The target was the potassium transporter TrkA from Actinomycetes, possibly a single domain of it: MDITRTTVPGVGVVHHFLTRGGQRFGVLLDQAGLRSLLLYGPDDPDVPVDRIALEHDEADQIAEVLHSAPIADRLASLERRLAELHGGSA

The starting binder was an antibody Fv, with its heavy (HC) and light (LC) chains each numbered sequentially: VH: QVHLQQSGAELLRPGTSVKMSCKASGYNGLFQVDGWTKQRPGHGLEWIGDISPFLDNTNYNEKFKGKATLTADKSSSTAYMQFSSLTSEDSAIYYCARKEWKLISKETIDYWGQGTSVTVSS VL: DIILTQDELSNPVTSGESVSISCRSSKSFREGPEPPEYNWFLQRPGQSPQLLIYLEYQLKSGVSDRFSGSGSGTDFTLEISRVKAEDVGVYYCQQHNIFLATFGGGTKLEIK

Predicted structure:
């Protein structure tokens, strides 16, 4: 999976994800530490078209669902959050 | 070829308020930030704040909190800055600028308006 | 808060010479949650500022390759080779992190 990290001044940090299947999504971590999912259209890979804002606990719930290991092993494997989302608001 | 058109010059009395506008041809995606900068005659540039209309985010220089209010109208692609309780120290040129970030290429695109001259006199 | 200090050029520059403009940050890049973006602007007399360099060394599209940026830690430099009359103006460095932006005091470039 291809991952690109970009700092957006005045806003936060974005991780852009490109799956081997060619699907794109992003995660915005804003100034308050709030996480949002970024949804992309078919056209421009540089420009997300929509956003799903998540509360801290909602982001943790999603990460736990995506995690393939038992909950007890989650502390050792934290980077698999949000690995496959096809757009909750699309 | 984004053009930022700022509202015209203002001559105002102390204690009043002013609302300036900055109109663009449109928005391009979620990562567009409209910033505002003050320049007094013979002085350098001083950042006031910025607004990200699609990300529900606004940042202010502490010096201008309570003084400046930033808003935007997405449908008309227009950013606004309101200054309250004007004094002679508010006499300056006020620039709006739009920054756009390309998230993969990391290219920064930056457009500036022509400036709005504000003169505060008794 | 971050303070950006720019030195003055002592004398007008001779056309065709190279000049270096310095900018020093009061804090390391790692102050706050993410490193700031460092930029260079030119404001020609009677004009709005224009972006020259972004992300310390990236030349904005359409800007002459006579301009180059460099730096590390707290020290940043804008280099202008073969200075021309069109380069006259005030040069500002800027930092912009995820919260705030700050401009340096400016460095005036004049040609003899």

All structures and effects on binding described here were computed, not measured.

## Round 1

Together, HC W101->Y, LC E37->Y and LC I98->L improved predicted binding and gave the new template, the design carried forward. LC Y37 kept the glutamate's contact with target P9 and also reached T7, hydrogen bonding to its backbone. HC Y101 covered target V8 and P9 as the tryptophan had, while LC L98 held on to target G10 and G12 but lost V11 and Q31. The grip on T7 may have helped, though no edit was tested alone.

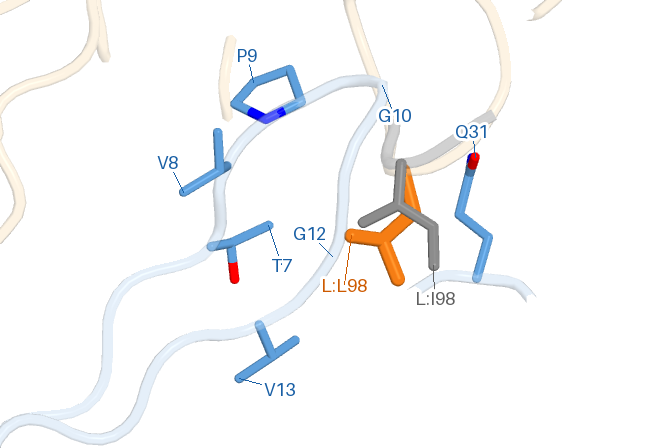
LC I98->L, with the old side chain gray, the new one orange, and target residues including G10, G12 and Q31 blue. Only one of the repeated predictions is pictured each time, with dashes for its possible hydrogen bonds; some don't hold up in repeat predictions, and the text doesn't count them.

## Round 2

LC F99->I left predicted binding essentially unchanged, and the template stayed. Both side chains rested against target Q31, suggesting that this contact did not need a ring.

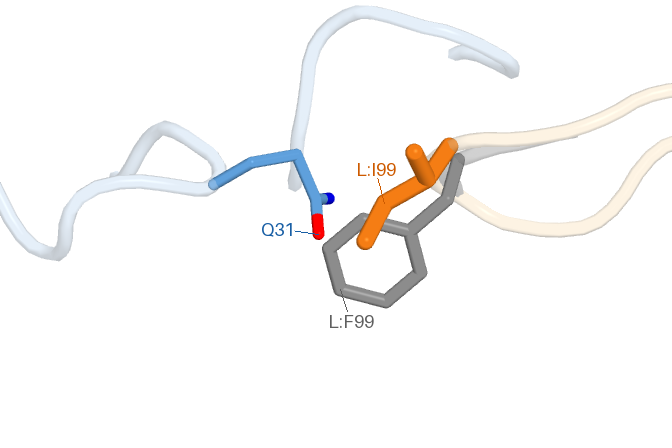
LC F99->I beside target Q31.

## Round 3

With HC S52->N, the design was predicted to bind better and became the template. Serine and asparagine both only grazed target G10 and V11. Nearby polar contacts disappeared, including the salt bridge from HC D56 to target R51, so the contacts did not explain the gain.

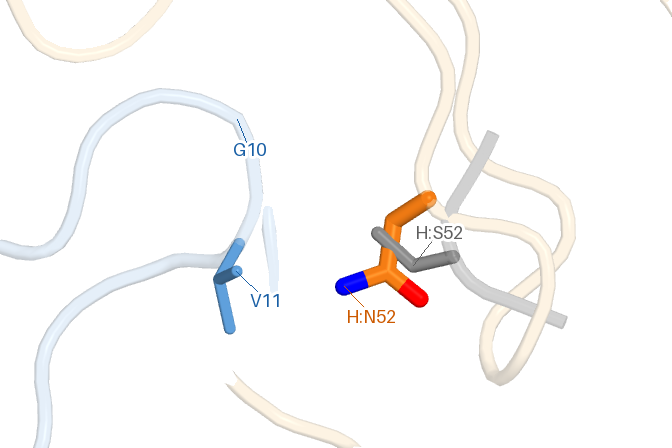
HC S52->N near target G10 and V11.

## Round 4

HC N59->Y, LC E34->Y and LC L98->Y sharply reduced predicted binding and were discarded. In the template, HC N59 and the LC L98 backbone hydrogen bonded to target Q31, while LC E34 skirted target R5 to T7. The tyrosines may have been too bulky, but their placement was too uncertain to interpret.

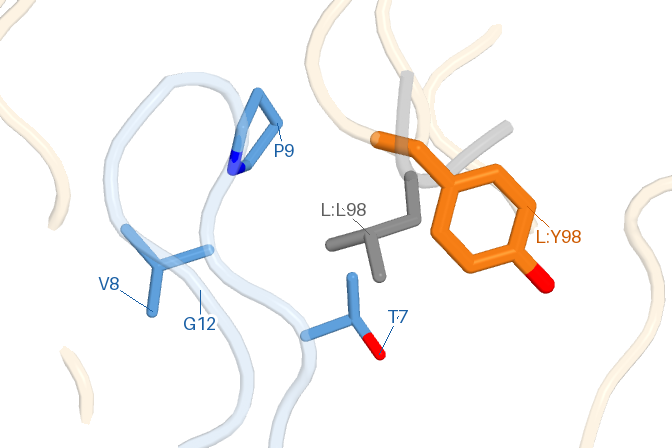
LC L98->Y with target T7, V8, P9 and G12.

## Round 5

The combination of HC N57->T, LC N97->M and LC L98->Y was inferior by the score and was dropped. HC T57 traded contact with target Q31 for a hydrogen bond to the G10 backbone, and LC 97 remained peripheral. LC Y98 lost the leucine's contacts with target G12 and Q31. A looser hold on Q31 may have contributed.

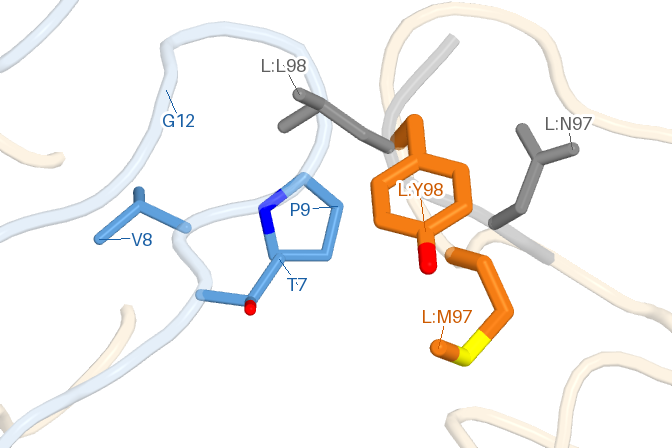
LC L98->Y and N97->M near target T7, P9 and G12.

## Round 6

HC F54->Y with HC L103->P was predicted to be advantageous, and both entered the template. Either ring at HC 54 only brushed target R51. Proline, which lacks a backbone NH, gave up the leucine's backbone hydrogen bonds to target T6 and D46, but nestled against T6, V8 and H16 as well as V14. HC I104 also reached target Y40. Broader packing plausibly outweighed the lost bonds, although the edits were not separated.

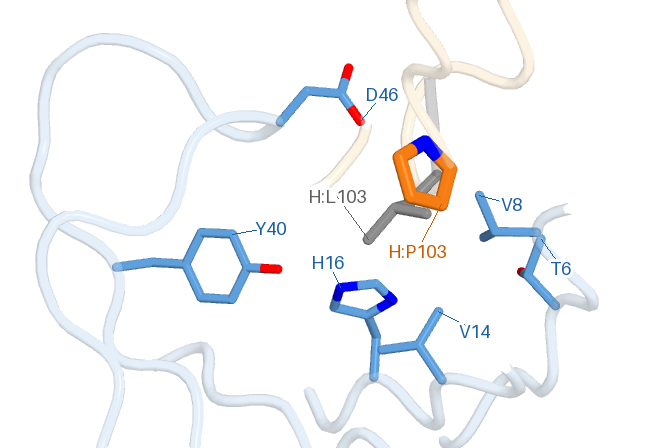
HC L103->P among target T6, V8, V14 and H16.

## Round 7

HC N57->Q was predicted to be tolerated, but was not adopted. The longer amide kept contact with target Q31 and added hydrogen bonds to the backbone of G10, V11 and Q31. Such bonds replace ones to water, which may be why they brought no net gain.

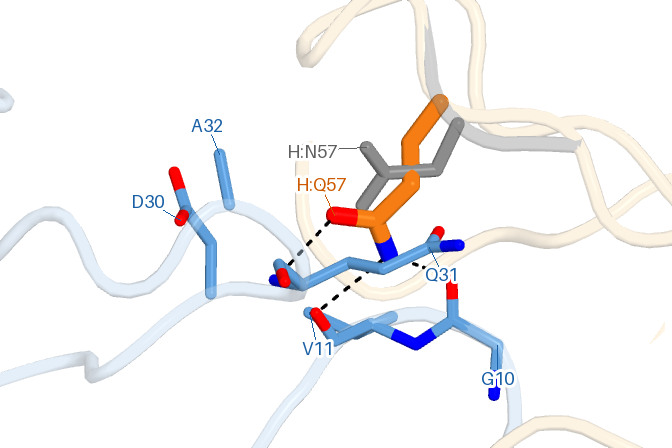
HC N57->Q beside target G10, V11 and Q31.

## Round 8

Predicted binding held steady with LC E31->T and LC H96->E, so the template stood. Neither residue at LC 31 engaged the target consistently, and glutamate at LC 96 lay against target P9 just as histidine had.

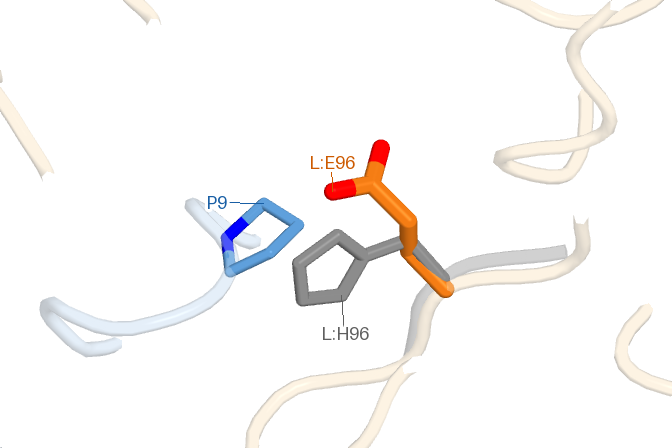
LC H96->E next to target P9.

## Round 9

A design with HC P103->K and LC L98->Y was predicted to bind worse and was set aside. Lysine restored a backbone hydrogen bond to target D46 but surrendered the proline's fit against T6, V8, V14 and H16. Tyrosine reached target V13 while again losing G12 and Q31. Either edit could have been responsible.

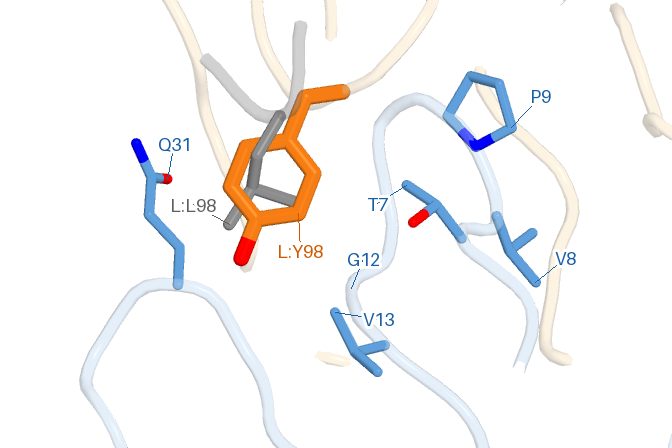
LC L98->Y with target T7, G12, V13 and Q31.

## Round 10

Pairing HC S105->T with LC H96->R was superior by the score and updated the template. Threonine preserved the serine's hydrogen bonds to target D46 and, with an extra methyl group, also pressed against it. Arginine retained the contact with target P9. Elsewhere, LC E34 gained a salt bridge to target R5, a hydrogen bond to T7 and contact with V13, so the benefit may have been partly indirect.

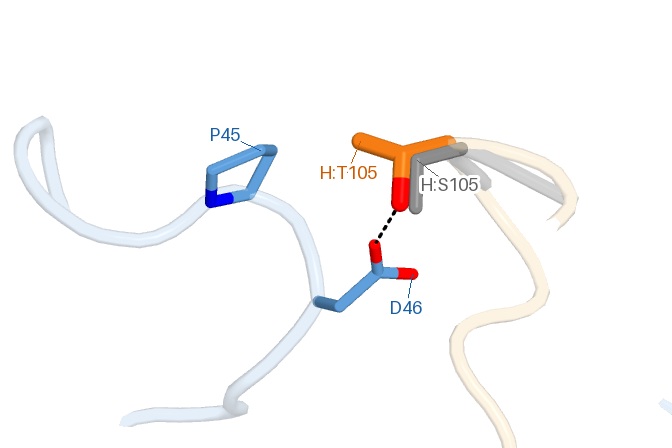
HC S105->T beside target P45 and D46.

## Round 11

On this template, HC N57->Q again left predicted binding about the same and was not kept. Where asparagine simply touched target Q31, glutamine once more bonded to the backbone of G10, V11 and Q31. Extra hydrogen bonds here seemed to count for little.

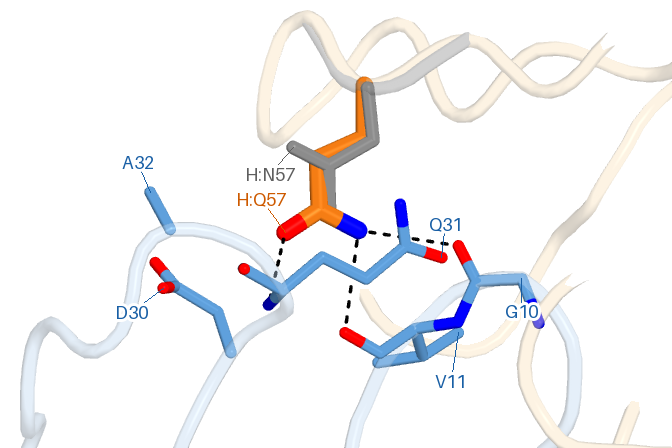
HC N57->Q near target G10, V11 and Q31.

## Round 12

HC I104->R plus LC P33->E was predicted to be damaging and was rejected. Isoleucine had sat among target H16, R24, Y40 and P45. Arginine lost Y40 and brought its positive charge close to R24, while neighbouring HC T105 let go of target D46. LC E33 lost the proline's backbone hydrogen bond to target R5. Charge repulsion was a plausible cause, though not an isolated one.

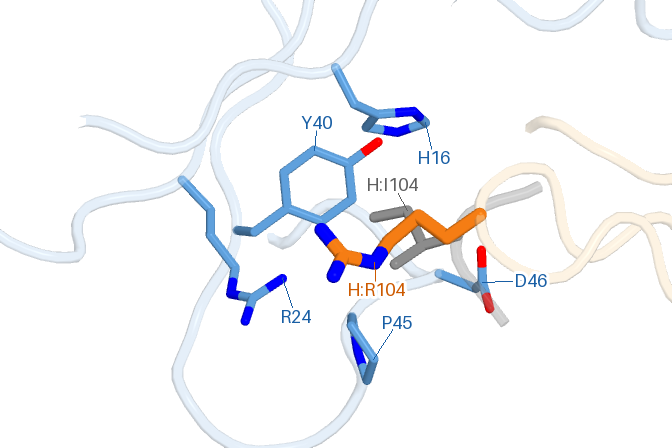
HC I104->R among target H16, R24, Y40, P45 and D46.

## Round 13

HC N57->Q, HC T105->S and LC P33->D made no clear difference to predicted binding, and the template remained. Glutamine made its familiar bonds to the target backbone, and serine kept the hydrogen bonds to target D46 without the threonine's packing. LC D33 lost target R5, as glutamate had in round 12, which pointed to HC I104->R as the likelier problem there.

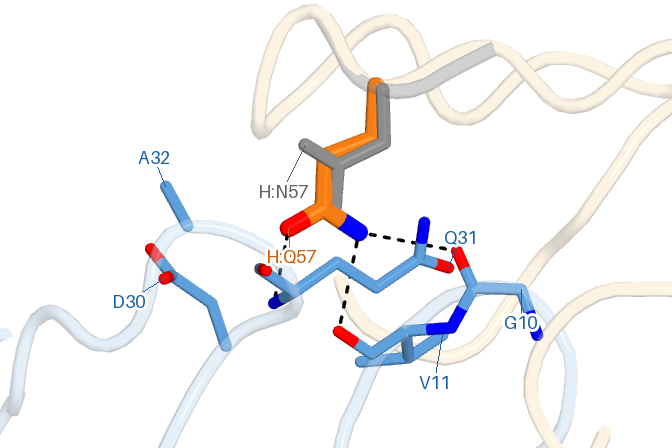
HC N57->Q with target G10, V11, D30 and Q31.

## Round 14

Predicted binding was reduced by HC Y101->F, LC Y37->R and LC R96->L, so none was retained. HC F101 still met target V8 and P9, and LC L96 still met target P9. LC R37 kept the hydrogen bond to the target T7 backbone but lost the tyrosine's packing against that residue. These modest shifts did not single out a cause.

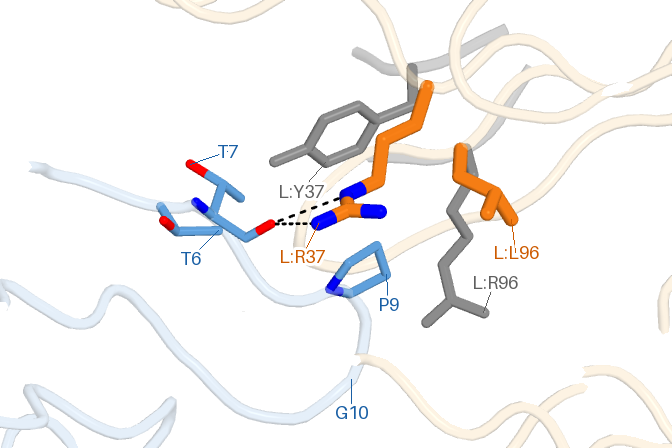
LC Y37->R and R96->L near target T7 and P9.

## Round 15

With LC R96->I and LC L98->F, the design was predicted to bind worse than the template. Both positions kept their contacts, and phenylalanine added target V13, which LC E34 lost. HC I104 also slipped away from target R24. The contacts offered no clear explanation.

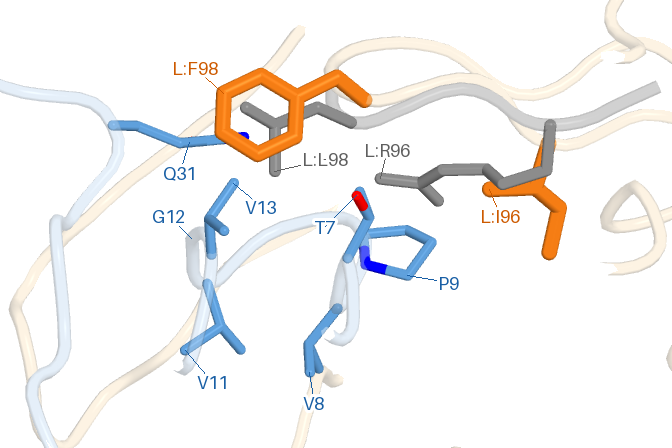
LC L98->F and R96->I with target T7, P9, V13 and Q31.

## What the predictions favored

The round 10 template was the best overall, carrying HC S52->N, F54->Y, W101->Y, L103->P and S105->T, and LC E37->Y, H96->R and I98->L. It was predicted to bind far better than the start, with moderate confidence in the modelled interface.

Its sequence was: VH: QVHLQQSGAELLRPGTSVKMSCKASGYNGLFQVDGWTKQRPGHGLEWIGDINPYLDNTNYNEKFKGKATLTADKSSSTAYMQFSSLTSEDSAIYYCARKEYKPITKETIDYWGQGTSVTVSS VL: DIILTQDELSNPVTSGESVSISCRSSKSFREGPEPPYYNWFLQRPGQSPQLLIYLEYQLKSGVSDRFSGSGSGTDFTLEISRVKAEDVGVYYCQQRNLFLATFGGGTKLEIK

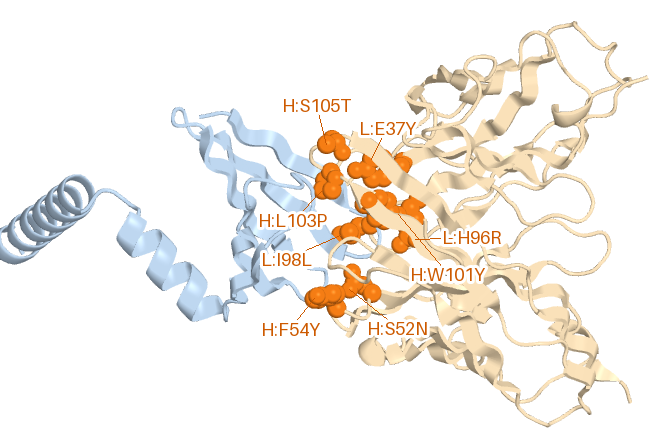
The final complex, with the target pale blue, the binder pale orange and side chains that differ from the start as orange spheres.

The third HC binding loop carried much of the interface. The predictions favored designs with tyrosine at HC 101 over target V8 and P9, proline at HC 103 against target T6, V8 and H16, isoleucine at HC 104 by target R24 and Y40, and a small hydroxyl side chain at HC 105 for target D46. Outside that loop, HC L30, F31 and L55 supplied hydrophobic contacts. Asparagine at HC 52 was the only gain traced to a single edit.

On the LC, the favored designs had E34 facing target R5, Y37 over target T7 and P9, and L98 bonded backbone to backbone with target G10. HC 57 tolerated glutamine and LC 99 isoleucine, without benefit.

The predictions argued against aromatic rings at LC 98, positive charges at HC 103 or 104, and possibly aliphatic side chains at LC 96, although each was only tried alongside other edits.